Engineer: A lysine stands on a helix of our target, a C3H1-type domain-containing protein from Dikarya, with acidic residues to one side and a hydrophobic patch to the other.

The target sequence is MAKTKPQGVCHEYARSGTCRFGETCKFPHIREPNTEQAKKPSRKRPPRKKRLQDHIDAFFANYPDFNYNPSASIVSEFYRMCNFFGWATNNKERRLVHGEFKNAMVHQFNSLYGKDVNDIESWQKLCLALDIVPLPQGIKQCRKTVRSTHVNLVDLVETPHTGTPVKVFGNLEELRTYTIDSEKYFPKKSAYAGGVLRFLLREILHKKRA

Our helical minibinder starts as SIEEIIEVLKEIVEEMVKNPSSGVSPKIVAPLIKLLLSLLAEAKDQGNDELAYKLKKLLVQLLDIQKEINKQ

Predicted complex (target, then binder):
């Protein structure tokens, strides 16, 4: 009972620390711990160190109070950080920070796999991450093979952090189920998306084509 | 022994990245990529995921170097 959900508490007291009914109130008087502990991200970041070349690491570095694990799933770490700061799902600060996280994922994808659709090495790096062997030697062949490959885009961003090979799924339904179960959602649109990422978002992600 | 070869190749590739004007010829990059792709195929065939991961990291670095060479 004492460790149950906030819905069982006096909302006036939880929010303000006082209640008009005082000791005669029927609901427990427990302060909301996360309203006074919610922190806003620092806008001015001190570190410009070489080890912050990874856009995900740089994102989490803005929140030094959170003990970020750079070897874990970046999505799991984001949700763990939201819980650490007490940001509920509809919290305004969480929405802003989530947008920054999404931008970091897009920038990281561009950094890992390149932006230029005319750059064969960019396409070949993507093919390597997808375990495509033999490695195609032309852009058209790379694009053809990538189009037929079902992968989660968050996994493509996470693999340098986790060391885990990217899973390739047999069909779109398997990919969709995996994405839902793991909550590994990649931004569907971004002004920062390079040409390679735009190709993937259009051709691989389930946009209701199946 | 393959692990020793990979460690030597890591050192060579790291030197090529740090010192593009070093004594390592850019002409070896394409043959080295071909060699590492052959080794990657073998590692995957043997189910050696750890070796495959190390080989992919080297291949990514070599592809970045090849891209810089092609800019010239």
């Amino acid at each position: 009972m004492a460790k149950t959900k906030p819905q069982g508490v006096c909302h006036e007291y939880a929010r303000s620390g006082t209640c008009r009914f005082g000791e005669t109130c029927k609901f427990p008087h427990i302060r909301e711990p996360n309203t006074e502990q919610a922190k806003k991200p620092s806008r001015k970041r001190p570190p410009r160190k070489k080890r912050l070349q990874d856009h995900i690491d740089a994102f989490f570095a803005n929140y030094p109070d959170f003990n970020y694990n750079p070897s874990a799933s970046i999505v799991s770490e984001f949700y763990r950080m939201c819980n650490f700061f007490g940001w509920a799902t509809n919290n305004k600060e969480r929405r802003l920070v989530h947008g920054e996280f999404k931008n970091a994922m897009v920038h990281q994808f561009n950094s890992l796999y390149g932006k230029d659709v005319n750059d064969i090495e960019s396409w070949q790096k993507l093919c390597l991450a997808l375990d495509i062997v033999p490695l195609p030697q032309g852009i058209k062949q790379c694009r053809k093979t990538v189009r037929s490959t079902h992968v989660n885009l968050v996994d493509l961003v996470e693999t340098p952090h986790t060391g885990t090979p990217v899973k390739v799924f047999g069909n779109l339904e398997e990919l969709r189920t995996y994405t839902i179960d793991s909550e590994k959602y990649f931004p569907k649109k971004s002004a920062y998306a390079g040409g390679v990422l735009r190709f993937l978002l259009r051709e691989i992600l389930h946009k209701k084509r199946a | 022994s393959i692990e020793e070869i990979i460690e030597v190749l890591k050192e060579i590739v790291e030197e090529m990245v740090k010192n593009p004007s070093s004594g390592v010829s850019p002409k070896i990059v394409a043959p080295l990529i071909k060699l590492l792709l052959s080794l990657l195929a073998e590692a995957k065939d043997q189910g050696n995921d750890e070796l495959a991961y190390k080989l992919k990291k080297l291949l990514v670095q070599l592809l970045d170097i090849q891209k810089e060479i092609n800019k010239q």

Analyst: That is the target's Lys125. The binder's third helix lies against it, while its second reaches the loop carrying target Asp131, Val133 and Leu135. All structures and effects here are computed predictions, none confirmed by experiment.

Engineer: Each mutant is compared with the parent, the best binder design so far. Binder Leu37 touches target Leu135, and Val60 touches target Lys125. What about Leu37 to Phe with Val60 to Tyr?

Analyst: Predicted affinity is lower. Phe37 adds target Leu128 and Val133, while Tyr60 adds Leu128 and a hydrogen bond to the Ala129 backbone. Those gains don't explain the loss, though the rings may be too bulky.

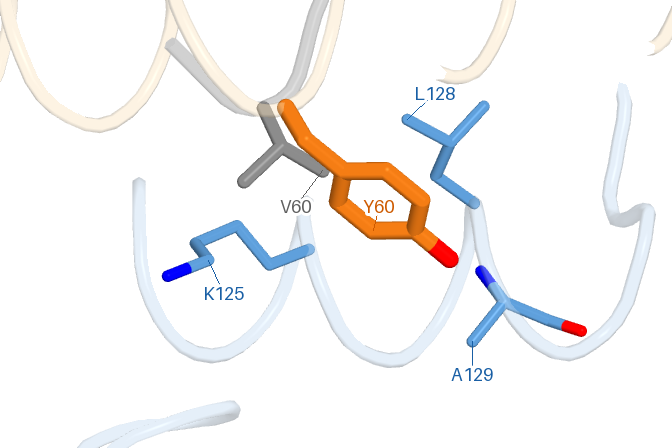
Val60 to Tyr beside target Lys125, Leu128 and Ala129, with the old side chain gray, the new one orange and the target blue. Dashes in these pictures mark polar contacts in a single prediction; the discussion ignores those that don't recur across predictions.

Engineer: Lys56 forms a salt bridge with target Asp131, and Leu63 rests against target Glu121, Gln124 and Lys125. Suppose we take Lys56 to Arg and Leu63 to Phe?

Analyst: The pair is predicted to impair binding greatly, and no reliable placement emerges. Arginine keeps the charge, so I suspect the ring fits poorly, but neither mutation is isolated.

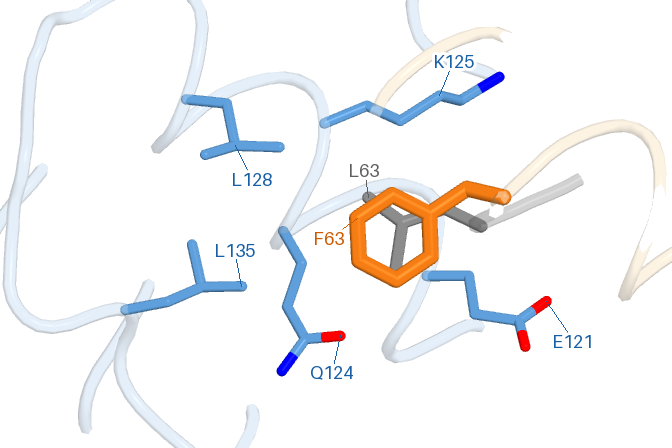
Leu63 to Phe near target Glu121, Gln124, Lys125 and Leu128.

Engineer: How about Ala41 to Gly, Tyr53 to Glu, Lys56 to Leu and Leu63 to Tyr? Ala41 has no lasting contact, and Tyr53 touches target Gly163.

Analyst: Predicted affinity is about level, but the binder sits differently. Leu56 meets target Gln124 and Leu135, Tyr63 meets Leu128 and Ala129, Gly41 grazes Lys125, and Glu53 has no regular partner. New hydrophobic contacts may offset the lost salt bridge.

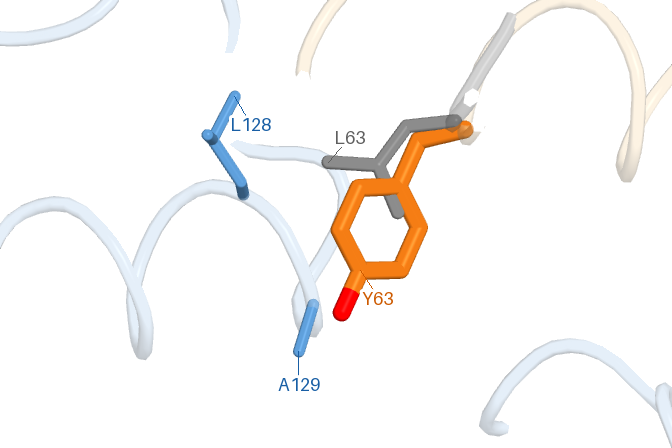
Leu63 to Tyr near target Leu128 and Ala129, with the old binder laid onto the new pose.

Engineer: And Tyr53 to Arg alone, beside target Gly163?

Analyst: No real change in binding is expected. Arg53 touches the same glycine, which suggests the contact doesn't need a ring.

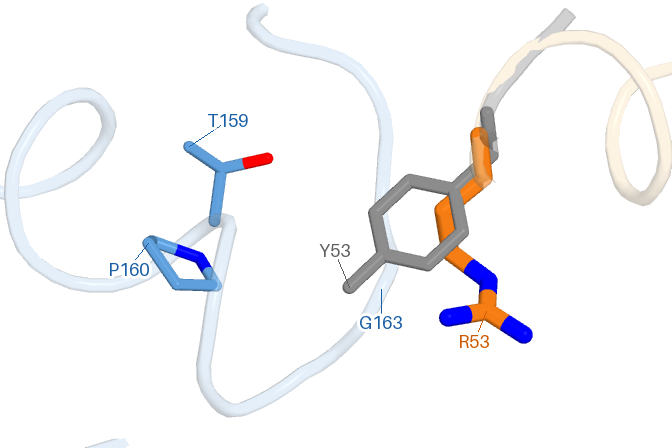
Tyr53 to Arg near target Thr159, Pro160 and Gly163.

Engineer: Consider Lys44 to Val, Leu63 to Thr, Gln66 to Asn and Lys67 to Arg. Lys44 pairs with target Asp131, Lys67 pairs with Asp119 and touches Glu121, and Gln66 just brushes Glu121.

Analyst: This is expected to be a far weaker binder, with no dependable docking. Losing Lys44's charge and shortening Leu63 are both plausible causes.

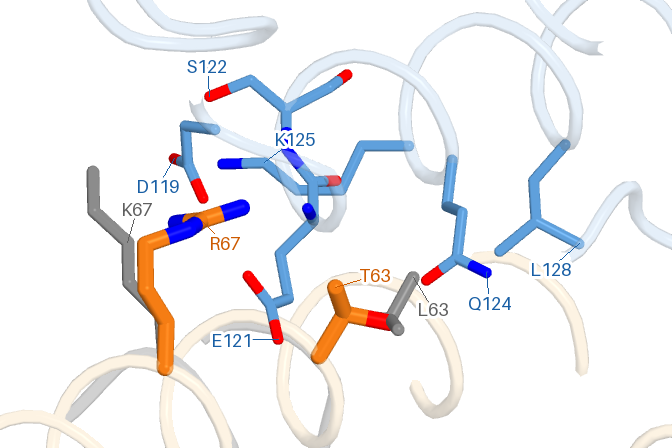
Leu63 to Thr and Lys67 to Arg, laid onto the parent's pose near target Asp119, Glu121 and Lys125.

Engineer: What of Pro31 to Ser, off the interface, with Lys67 to Leu, at that salt bridge to target Asp119?

Analyst: They are predicted to improve binding, and this becomes the parent. Leu67 lies against target Asp119 and Glu121 without the salt bridge, and Ser31 stays clear. Leucine may pack well there, or replacing proline may steady the second helix.

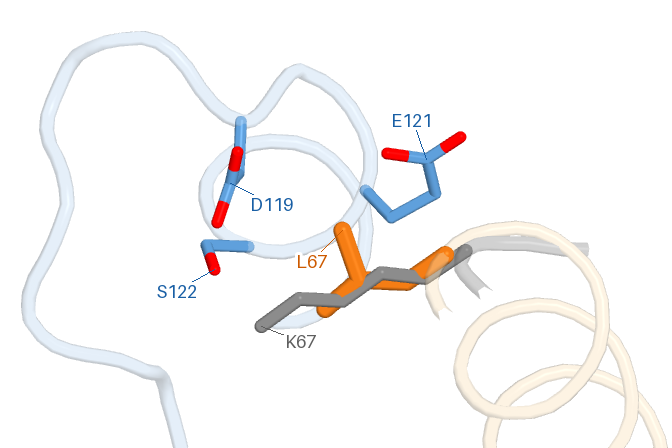
Lys67 to Leu beside target Asp119, Glu121 and Ser122.

Engineer: From there, take Leu37 to Ile, Leu63 to Met, Gln66 to Ala and Leu67 to Glu. The leucines sit as described, and Gln66 now rests on target Glu121.

Analyst: That is expected to hurt badly, and the binder finds no convincing position. Glu67 would face two target carboxylates, so repulsion is a likely contributor.

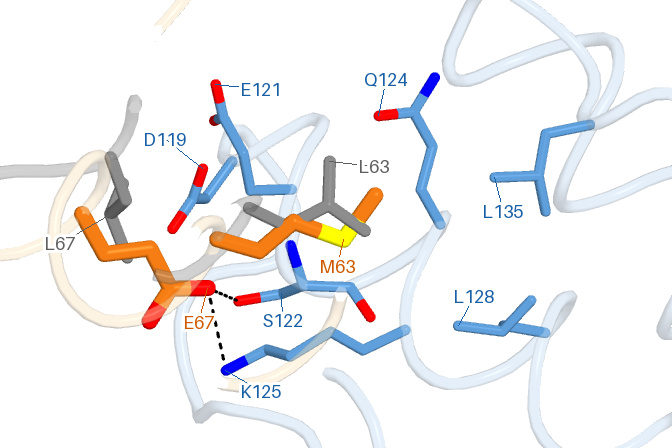
Leu63 to Met and Leu67 to Glu near target Asp119, Glu121, Gln124 and Lys125.

Engineer: Leu59 leans on target Leu128, and Val60 on Lys125. What happens with Leu59 to Tyr and Val60 to Trp?

Analyst: Predicted affinity is far lower, and the arrangement is too uncertain to read contacts from. Adjacent large rings could hold the two helices apart.

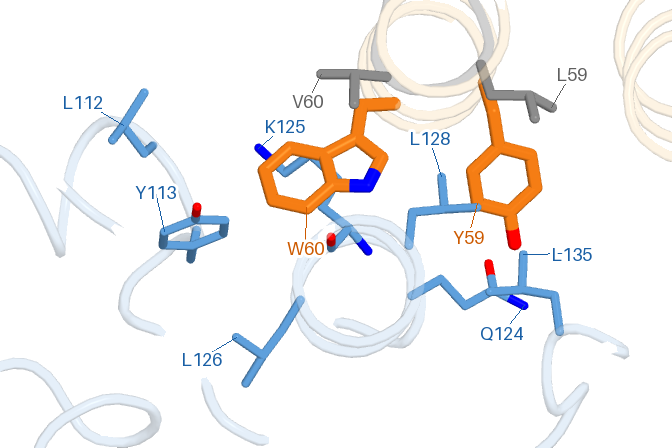
Val60 to Trp and Leu59 to Tyr, laid onto the parent's pose near target Gln124, Lys125 and Leu128.

Engineer: How do Leu37 to Val, Lys44 to Asp, Leu59 to Ile and Gln66 to Val fare? In the parent, Lys44 touches target Val133 as well as Asp131, and the others meet Leu135, Leu128 and Glu121, respectively.

Analyst: Together they are predicted to impair binding severely, leaving no trustworthy complex. Asp44 would put a negative charge against target Asp131, and Val37 may fall short of Leu135, though I can't apportion the loss.

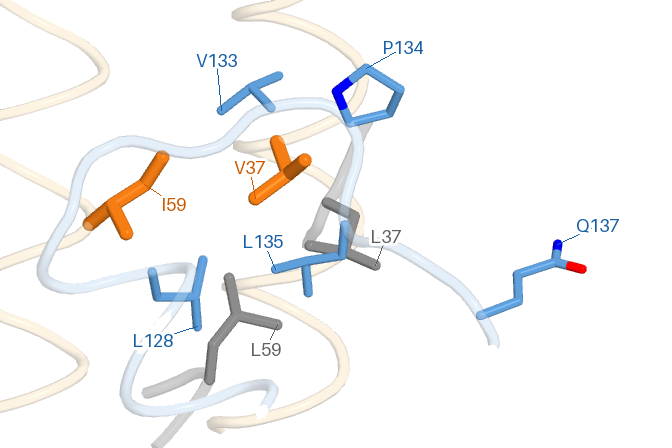
Leu37 to Val and Leu59 to Ile near target Leu128, Val133 and Leu135.

Engineer: What about just Leu37 to His, against target Leu135?

Analyst: It is expected to be a weaker binder. His37 touches target Pro134 and Leu135 and hydrogen-bonds to the latter's backbone. Binder Leu40 gains target Val133, while Tyr53 loses Gly163. Leucine's shape and nonpolar surface probably suit this patch better than a polar ring, even one making a hydrogen bond.

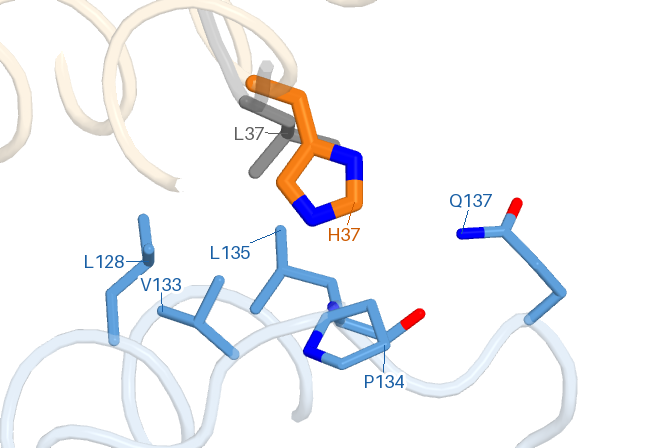
Leu37 to His near target Val133, Pro134 and Leu135.

Engineer: Asn70 hydrogen-bonds to target Glu121. What does Asn70 to Lys do?

Analyst: Predicted affinity is higher, so it carries forward into the parent. Lys70 lies along target Glu121 and forms a salt bridge with it. As the sole mutation it earns the credit, probably because a long, positive side chain complements this acidic end of the site.

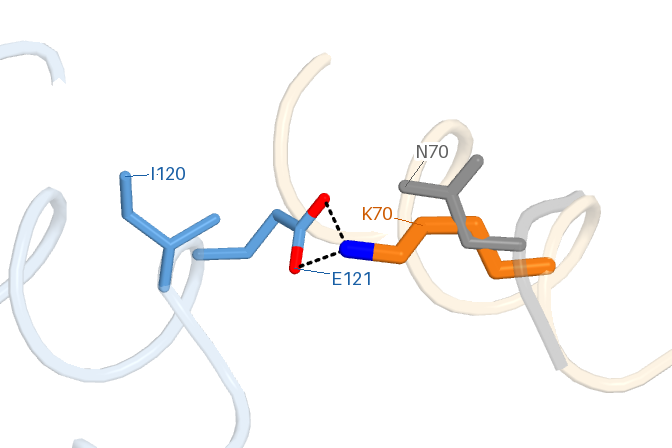
Asn70 to Lys beside target Ile120 and Glu121.

Engineer: Neither Glu15 nor Lys27 is in regular contact with the target. What about Glu15 to Tyr and Lys27 to Glu?

Analyst: Predicted binding is essentially unchanged, and the parent stays. Both new residues remain off the interface, which likely explains it.

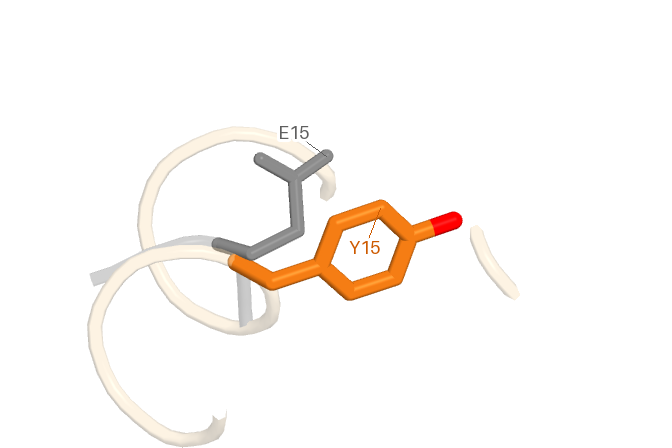
Glu15 to Tyr, with no target residue close enough to draw.

Engineer: Val60 touches target Lys125, and Asp64 forms a salt bridge with it. Suppose we take Val60 to Asp and Asp64 to Tyr?

Analyst: That is expected to hurt greatly. Asp60 takes over the salt bridge and adds a backbone hydrogen bond, while Tyr64 only skims target Gln53 and Lys125. Binder Lys56 gains target Leu128, and Lys70 pairs with Asp119. Despite these gains, Lys125 may be better served by valine along its stem and the acid one turn away.

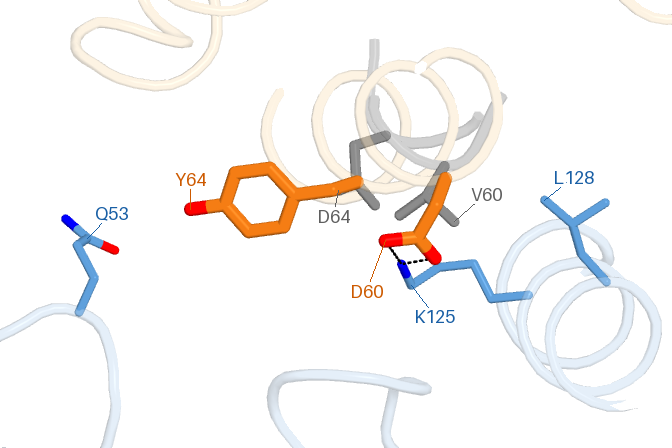
Val60 to Asp and Asp64 to Tyr near target Gln53, Lys125 and Leu128.

Engineer: And Val60 to Tyr with Leu67 to Tyr, which sit against target Lys125 and the Asp119 and Glu121 pair, respectively?

Analyst: A much weaker binder is expected. Both tyrosines keep those partners, Tyr60 adds target Leu128, and binder Lys44 packs against Asp131. The contacts offer no clear cause, but every mutant replacing Val60 so far has lower predicted affinity, hinting that a small nonpolar residue fits best.

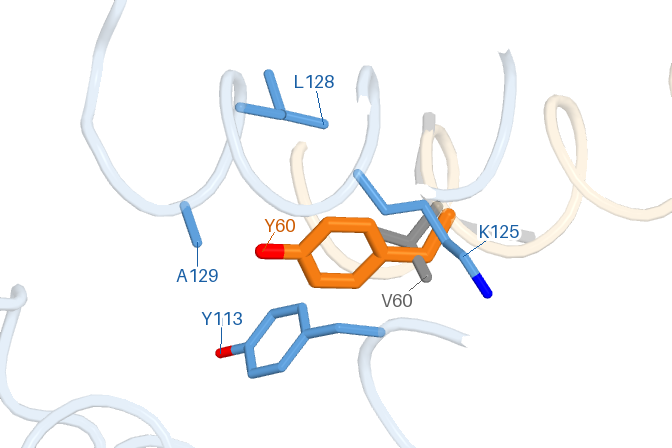
Val60 to Tyr near target Tyr113, Lys125, Leu128 and Ala129.

Engineer: Take Ile2 to Met, Asp45 to Ala, Tyr53 to Arg and Leu59 to Ile. The first two lie off the interface, and the others touch target Gly163 and Leu128.

Analyst: Predicted affinity holds about steady, so none is kept. Arg53 and Ile59 retain their partners, Met2 and Ala45 stay clear, and binder Lys56 picks up target Leu128. Isoleucine seems tolerable at 59, so it probably didn't drive the earlier loss with Asp44.

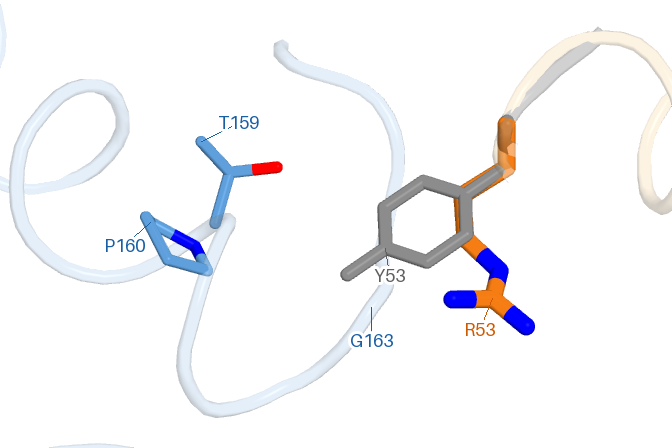
Tyr53 to Arg beside target Thr159, Pro160 and Gly163.

Engineer: What if Glu15 to Tyr and Lys27 to Glu return with Leu35 to Phe and Ala41 to Val? None of the old residues holds a contact.

Analyst: The combination is predicted to improve binding and becomes the parent. Val41 reaches target Val133, as does binder Leu40, while Tyr15, Glu27 and Phe35 stay off the interface. The mutations at 15 and 27 were neutral as a pair, so added hydrophobic packing from Val41 is the likeliest reason, though Phe35 could help indirectly.

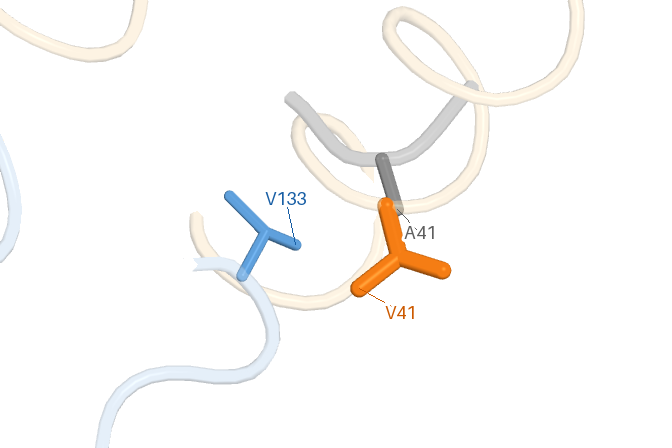
Ala41 to Val beside target Val133.

Engineer: Where does that leave us?

Analyst: That mutant is the best overall, with a confidently modelled interface and far higher predicted affinity than the start. It carries Tyr15, Glu27, Ser31, Phe35, Val41, Leu67 and Lys70.

Its sequence is SIEEIIEVLKEIVEYMVKNPSSGVSPEIVASLIKFLLSLLVEAKDQGNDELAYKLKKLLVQLLDIQLEIKKQ

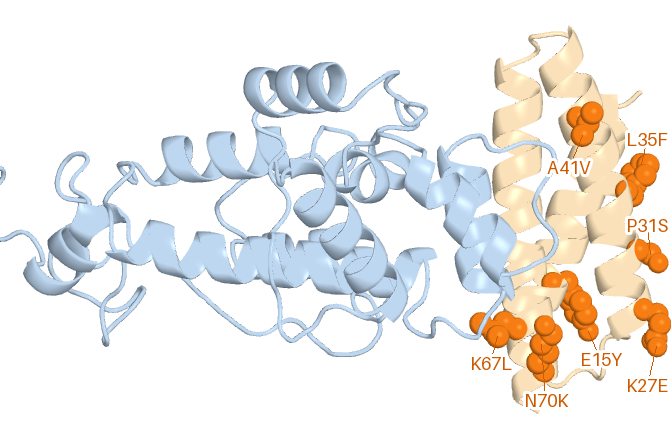
The whole final complex, with the target pale blue, the binder pale orange and side chains that differ from the start as orange spheres.

Engineer: So what does this target want from a binder?

Analyst: The predictions favor an aliphatic center with complementary charges around it. Binder Leu37, Leu40 and Val41 cover target Leu135 and Val133, and leucine or isoleucine at 59 meets Leu128. Val60 and Leu63 lie against target Lys125, with Leu67 over Asp119 and Glu121. For charges, they favor binder Lys70 at target Glu121, Asp64 at Lys125, and Lys44 and Lys56 at Asp131. Position 53 accepts tyrosine or arginine.

They disfavor histidine at 37 and, less certainly because those mutations came in groups, rings at 37, 59, 60 and 67 and acids at 44, 60 and 67. Replacing Leu63 looks risky too, since predicted affinity holds only in a mutant that sits differently. Extra contacts alone don't ensure a better prediction here; fit and charge appear to matter more.